How does a small protein grip a surface where acidic side chains lie among aromatic rings, aliphatic groups and the backbone of β-strands? It has to cover the nonpolar parts while finding partners for any polar groups it cuts off from water. That is the problem this site on a DUF2251 domain-containing protein, from the Terrabacteria group, poses for a 68-residue minibinder.

Target sequence: MSHQEESFVVDSLSPDGKWLCVFEDDGETGYLYFCPMDTAGEMQGIADALWIYNQISPSIFECEKVHIIWSEDSLKAILIVDGEGWGMFDLSRRRKLSAPRIDNSIVSIPLETWNDGIQPQQGEPLNFEVTNE

Starting binder: NSSGKPPTKLRRELMEKYVPEMIELMEKYGFTLDEVEEYLEREGYYDMAQLIRNDKDDLAEMIRRAMQ

Folding the sequences together gives this model.
């Protein structure tokens, strides 16, 4: 009988059905994936990803609520962990951002970043080309 | 920092996505995989750099196979 930790997975389909955002903790490391969807509702691989953490304590299974929120226009997605933003994709700005670290603690992405979008000097460029249709 | 268990399906797909870019850097600059990691960190490609840090043995094997 294995005592290995199980994977933790949550996902969310964009309102327009074009994208699936997936958070996975493989028992140690958390990544947020951004995946295109075909018209049959099947994932077409991984367009991009964000590293979120290598370990957290207490574990992700101890969190009360872990979910992914989309903007209504399907152009932004954010991972929310107990009310904190830990990773964000912004298609209109063509950028992505992991929450910063201060003293090895994850510091929430501020609400203004969600509302205003990821600024040009924050985060990283998306690793794929975006069409806004 | 891996426990030695195999990567998940999503993690392997991510590695496969980035292997060609890592090979390109190794060929262009004569980098080892460790030097690719350092370069990516300095240039702000944190998702790729962390992938190397976390999955180095699997990535090294994928790269060796792709370069044969």
């Amino acid at each position: 009988m294995s005592h290995q930790e199980e994977s933790f997975v949550v996902d969310s389909l964009s309102p327009d059905g074009k994208w699936l955002c997936v958070f996975e903790d493989d028992g140690e490391t958390g990544y947020l994936y951004f995946c295109p969807m075909d018209t049959a509702g099947e994932m077409q691989g991984i367009a991009d990803a964000l590293w979120i953490y290598n370990q957290i304590s207490p574990s992700i299974f101890e969190c009360e609520k872990v979910h992914i929120i989309w903007s209504e226009d399907s152009l932004k997605a954010i991972l929310i962990v107990d009310g904190e933003g830990w990773g964000m994709f912004d298609l209109s700005r063509r950028r992505k951002l992991s929450a910063p670290r201060i003293d090895n603690s994850i510091v929430s992405i501020p609400l203004e970043t969600w509302n205003d979008g990821i600024q040009p000097q924050q985060g990283e460029p998306l690793n794929f080309e975006v069409t806004n249709e | 920092n891996s426990s030695g268990k195999p990567p998940t399906k999503l993690r392997r797909e991510l590695m496969e996505k980035y292997v060609p870019e890592m090979i390109e850097l190794m060929e262009k600059y004569g980098f080892t995989l460790d030097e690719v990691e350092e370069y990516l960190e300095r240039e702000g490609y944190y998702d790729m750099a962390q992938l190397i840090r976390n999955d180095k043995d699997d990535l090294a094997e994928m790269i060796r196979r792709a370069m044969q």

All structures here are computed, and every verdict on binding is a prediction from a modelled interface, not a measurement. The binder meets the target mainly through its N-terminal loop, helix 1 and helix 3. Each candidate is made from the running best, initially the starting binder, and compared with it.

What does L10V + R11K + K17I + D47W do?

Prediction: It ranks far worse and is discarded. In helix 1, Leu10 lay against target Glu24, Tyr33 and Ile46, Arg11 paired with target Asp26, and Lys17 hydrogen-bonded to the backbone of target Ala47. In helix 3, Asp47 paired with target Lys96. The candidate cannot be placed reliably, so its contacts are unknown and no single mutation can be blamed.

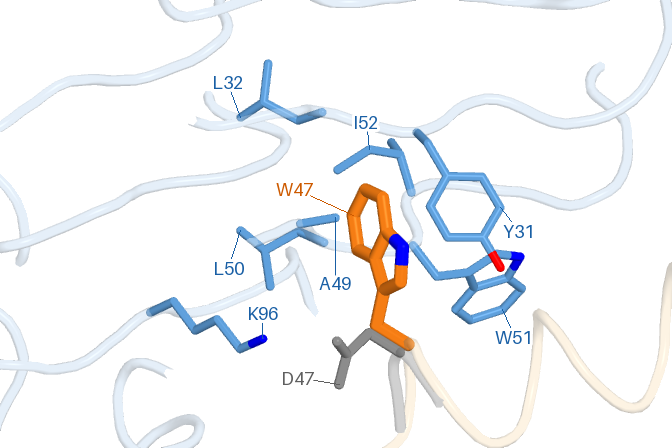
D47W on the earlier pose, with the old side chain gray, the new one orange and target residues, including Leu50, Trp51 and Lys96, blue. Throughout, dashed lines are the polar contacts of just the one model drawn; the discussion ignores those that don't recur across predictions.

How does K5R + L14F + Y18T + Y45R fare?

Prediction: The modelled interaction gets much weaker, leaving no dependable pose. Lys5 and Tyr18 made hydrogen bonds to the target, Tyr45 grazed it, and Leu14 nestled among target Tyr31, Tyr33, Ile46 and Ala49. Phenylalanine may be too bulky for that patch, though the other mutations could equally be responsible.

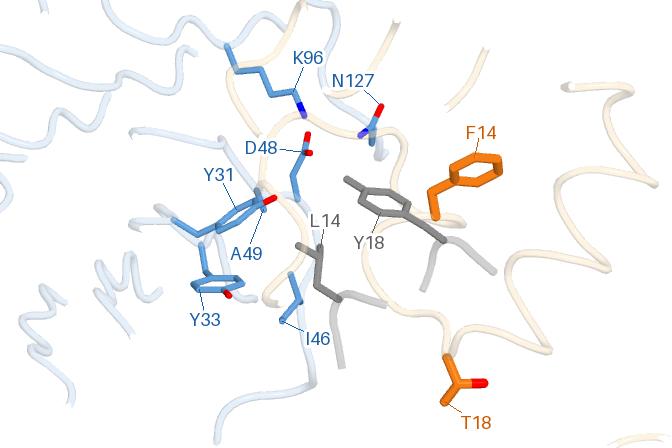
L14F + Y18T on the earlier pose, with target Tyr31, Tyr33, Ile46 and Asn127.

Where does R11W + L51F rank?

Prediction: Far worse than the running best. Tryptophan cannot reproduce the salt bridge from Arg11 to target Asp26. Leu51 bonded to target Tyr31 through its backbone, a close approach that a larger ring might disturb. Both explanations are inferences, since the candidate's placement is uncertain.

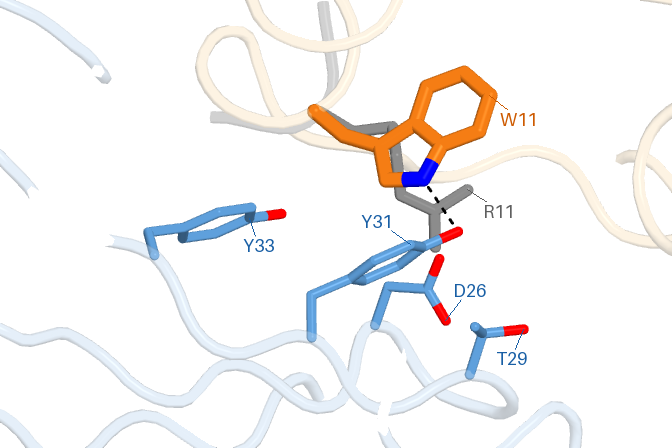
R11W with target Asp26, Thr29, Tyr31 and Tyr33.

What follows from R11I + Y46A + D47H + N54Y?

Prediction: The calculation strongly disfavors it and settles on no clear arrangement. The mutations remove the charges that paired Arg11 with target Asp26 and Asp47 with target Lys96, along with the Tyr46 ring that rested on target Glu124. They also replace binder Asn54, which hydrogen-bonded to the target's own Asn54. Any of these losses could matter.

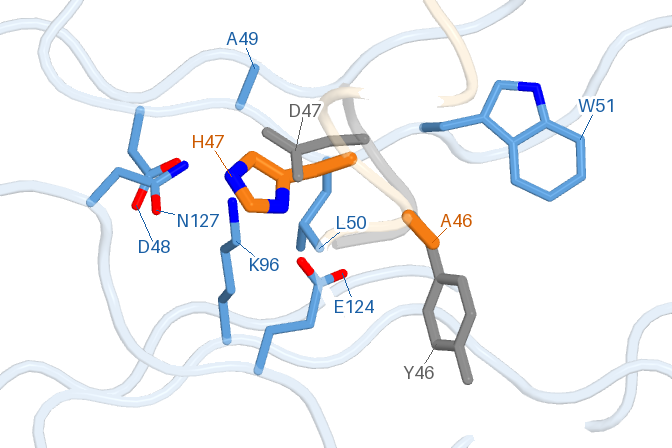
Y46A + D47H on the earlier pose, with target Asp48, Lys96 and Glu124.

How does Y46E + D47S compare?

Prediction: It ranks far better and becomes the running best. In helix 3, Asp47 had partners in target Lys96 and Asn127, but its negative charge sat near target Asp48 and Glu124. Neutral Ser47 tucks against target Leu50 and hydrogen-bonds to target Glu124 and the backbone of target Trp51. Glu46 keeps the backbone bond that Tyr46 made to target Glu124, while its packing shifts from that residue to target Trp51. Binder Tyr18 also gains a hydrogen bond to target Asp48. Less repulsion at position 47 and a well-placed hydroxyl plausibly explain the gain, although the two mutations arrive together.

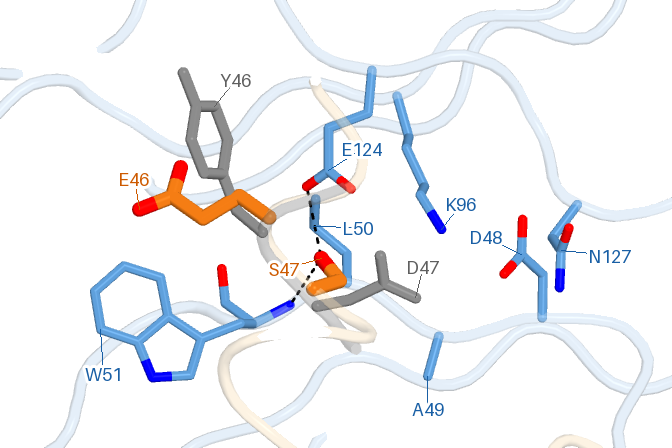
Y46E + D47S with target Asp48, Leu50, Trp51 and Glu124.

What is the effect of K5V + T8R?

Prediction: This is a poorer predicted binder and is dropped. In the N-terminal loop, Thr8 lay against target Glu24 and hydrogen-bonded to it, whereas Arg8 hardly touches it despite the complementary charge. Val5 only brushes the target, where Lys5 had no lasting contact. New contacts elsewhere, including one from Ser3 to target Asp11, apparently fail to make up for the looser hold on Glu24.

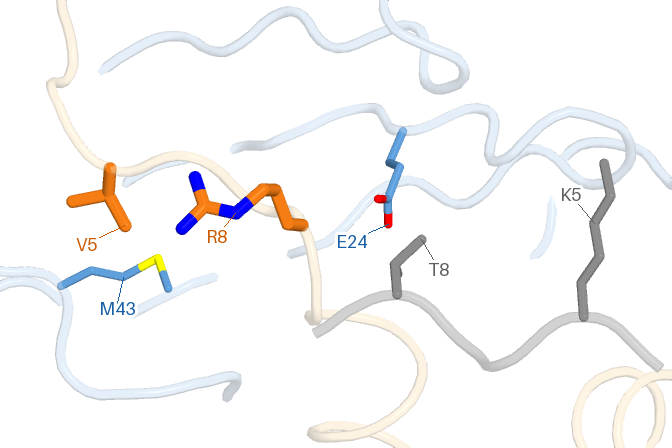
K5V + T8R with target Glu24 and Met43, the old binder overlaid on the new pose.

What happens with L10Y + Q50H?

Prediction: The ranking is essentially unchanged, and the running best stays. Tyr10 keeps the neighbors of Leu10 and also reaches target Val22 and Met43. His50 remains against target Trp51 but lacks the hydrogen bond from Gln50 to target Asn54. A gain and a loss may cancel, or both may be minor.

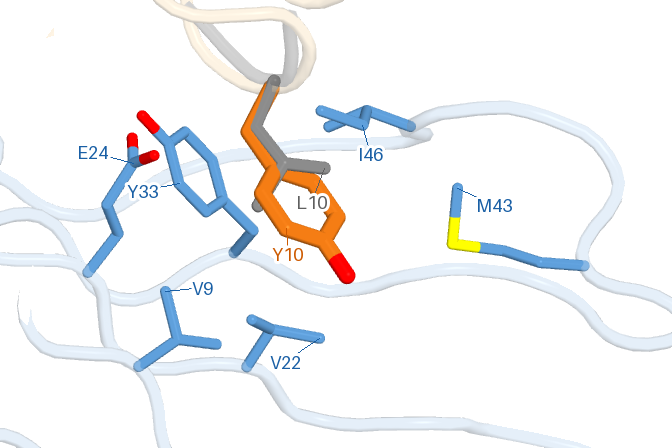
L10Y with target Val22, Glu24, Tyr33, Met43 and Ile46.

How does the calculation treat Y45R + L51R?

Prediction: The pair is predicted to destabilize the complex severely. Loop residue Tyr45 rested on target Pro125, and the Leu51 backbone bonded to target Tyr31. Without a trustworthy pose the cause stays open, but adding positive charge is evidently not enough, even against an acidic target.

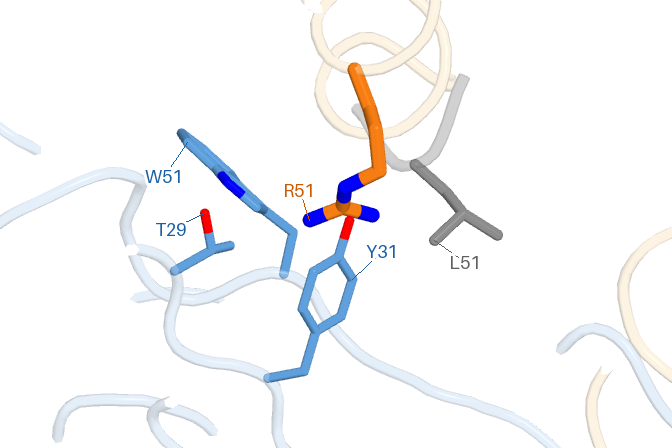
L51R on the earlier pose, with target Thr29, Tyr31 and Trp51.

What comes of E13M + K17L + E46Y + Q50N?

Prediction: It ranks about level and is not kept. Met13 and Leu17 extend their predecessors' contacts along target Gly45, Ile46 and Ala47, while the shorter Asn50 loses the bond to target Asn54. Tyr46 returns to lean on target Glu124. Its return at no net cost suggests that Ser47 drove the earlier gain, though the accompanying mutations could mask an effect.

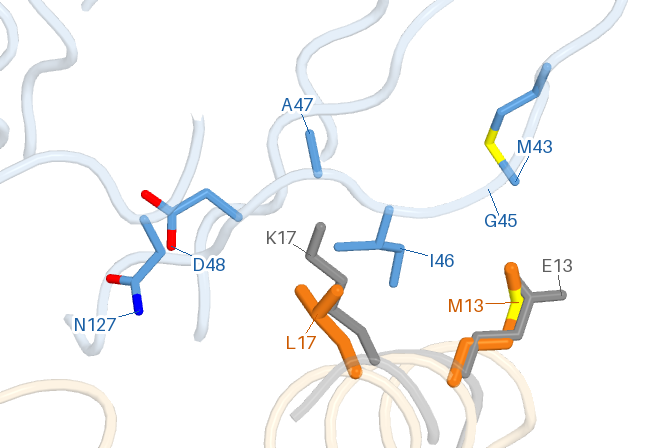
E13M + K17L with target Gly45, Ile46 and Ala47.

Where does K17H + L51W stand?

Prediction: It is a much poorer predicted binder, with no reliable placement. Lys17 lay against target Ala47, and Leu51 held its backbone beside target Tyr31. Tryptophan may crowd that spot, as phenylalanine and arginine may have, but none of these candidates changes position 51 alone.

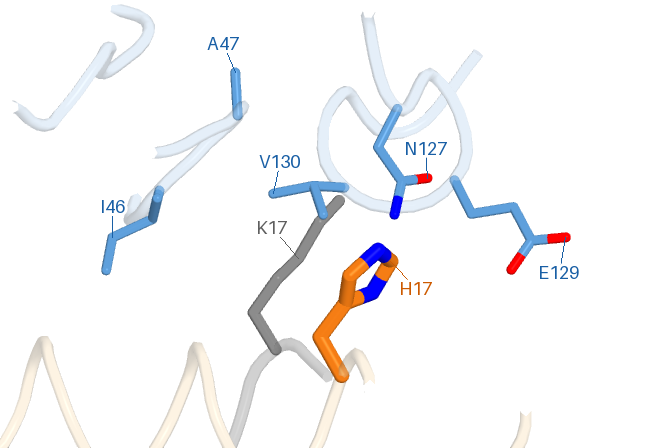
K17H with target Ile46, Ala47 and Asn127.

What does K17R + Y45G + S47P + L51E do?

Prediction: The modelled interaction weakens greatly, and the new contacts cannot be read. Proline has neither a hydroxyl nor a backbone NH, so it probably cannot sustain the bonds from Ser47 to target Trp51 and Glu124. Glycine also removes the ring that covered target Pro125, and the mutations beside target Ala47 and Tyr31 may contribute.

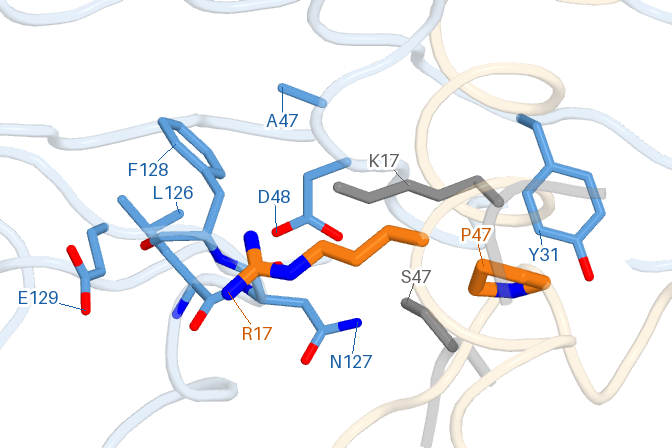
K17R + S47P on the earlier pose, with target Tyr31, Ala47, Asp48 and Asn127.

How does K17F + Y18S + E21N + G44Y fare?

Prediction: It is heavily disfavored by the calculation. Tyr18 hydrogen-bonded to target Asp48 and the backbone of target Ala49, and serine is probably too short to fill that space. New rings replace Lys17, beside target Ala47, and Gly44, which like Glu21 only skimmed the target. No clear pose distinguishes these effects.

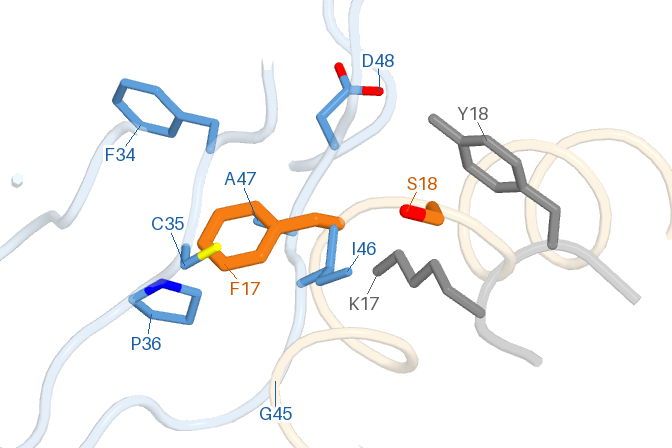
K17F + Y18S on the earlier pose, with target Ile46, Ala47 and Asp48.

What is expected of P6I + R11Y + E13Y + E46H?

Prediction: It ranks far worse, and its position on the target is unresolved. Pro6 had no stable partner, while Glu13 and Glu46 lay against target Ile46 and Trp51, respectively. Arg11 paired with target Asp26 and hydrogen-bonded to target Tyr33, so losing its charge is a plausible cause, though not an isolated one.

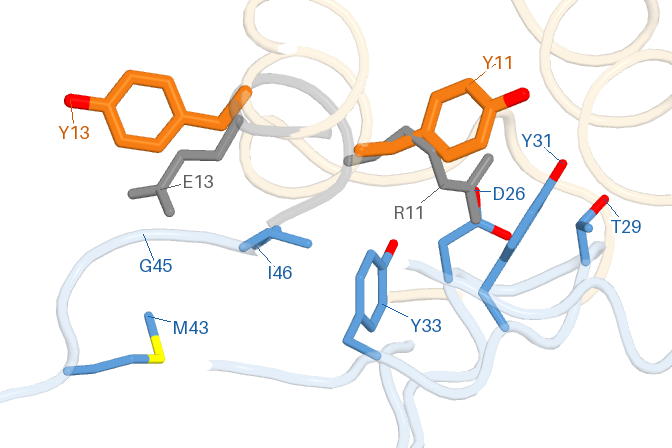
R11Y + E13Y on the earlier pose, with target Asp26, Tyr31, Tyr33 and Ile46.

How does Y18W + E21R + Y45E + D55E compare?

Prediction: The modelled interaction gets stronger, and all four mutations enter the running best. Trp18 trades tyrosine's hydrogen bonds for packing against target Ala49, and Glu45 exchanges contact with target Pro125 for a hydrogen bond to target Asn127. Arg21, like Glu21, only grazes that asparagine. Elsewhere, Arg11 gains a salt bridge to target Glu24, and the Ser47 backbone bonds to target Tyr31. These gains presumably outweigh placing Glu45 near target Glu124 and Glu55 near target Asp26, but no one mutation can take the credit.

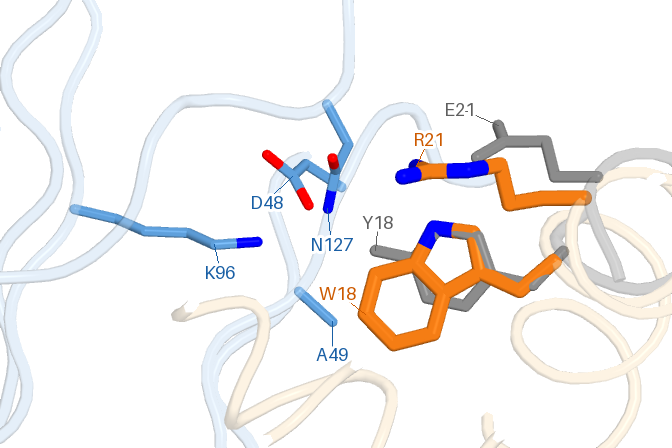
Y18W + E21R with target Asp48, Ala49, Lys96 and Asn127.

What happens with N1G + R21A?

Prediction: Predicted binding holds about steady, so the running best is retained. Gly1 loses most of the contact Asn1 had with target Glu28, Ala21 no longer reaches target Asn127, and Lys5 gains a salt bridge to target Glu5. Both mutated side chains appear dispensable.

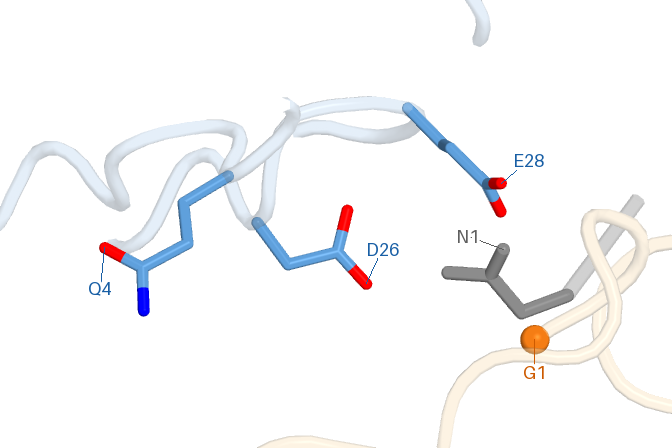
N1G with target Gln4, Asp26 and Glu28.

Where does S3K + S47H rank?

Prediction: Far worse, and it is set aside. His47 still contacts target Leu50 and the backbone of target Trp51, but loses serine's bonds to target Tyr31 and Glu124. Lys3 touches target Glu28 more fully than Ser3 did, yet the bonds from Ser2 to that glutamate and from Gln50 to target Asn54 disappear. The larger ring may keep helix 3 from seating closely, though the loop mutation could share the blame.

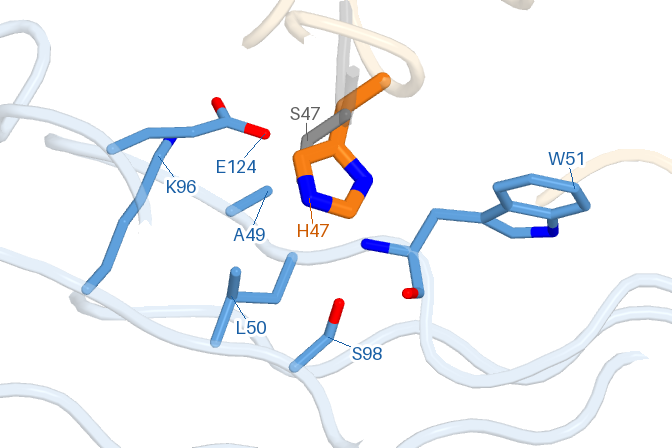
S47H with target Leu50, Trp51, Lys96 and Glu124.

The best design overall carries Y18W + E21R + Y45E + Y46E + D47S + D55E. It ranks far better than the start, and its interface is predicted with confidence.

Final binder: NSSGKPPTKLRRELMEKWVPRMIELMEKYGFTLDEVEEYLEREGEESMAQLIRNEKDDLAEMIRRAMQ

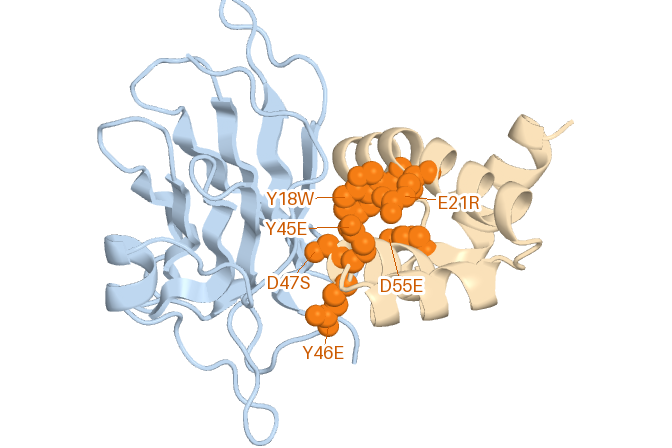
The final complex, with the target pale blue, the binder pale orange and side chains that differ from the start as orange spheres.

The predictions favor a binder that combines nonpolar packing with closely fitted polar groups. In helix 1, that means Leu10 and Leu14 against target Tyr33 and its neighbors, a large aromatic residue at position 18 by target Ala49, and Arg11 pairing with target Glu24 and Asp26. In the N-terminal loop, it means the short hydroxyl side chains of Ser2 and Thr8, which bond to target Glu28 and Glu24. In helix 3, the calculation favors a small, neutral hydrogen-bonding serine at position 47, between target Trp51 and Glu124, with leucine kept at position 51 beside target Tyr31.

Binder positions 1, 10, 13, 17, 21, 46 and 50 appear to tolerate some substitutions, though extra packing there brings no clear net gain. The predictions argue against replacing Arg11 or Leu51, shrinking residue 18, or putting an acid, a bulky ring or proline at position 47, with the caution that each of these lessons comes from mutations made in combination.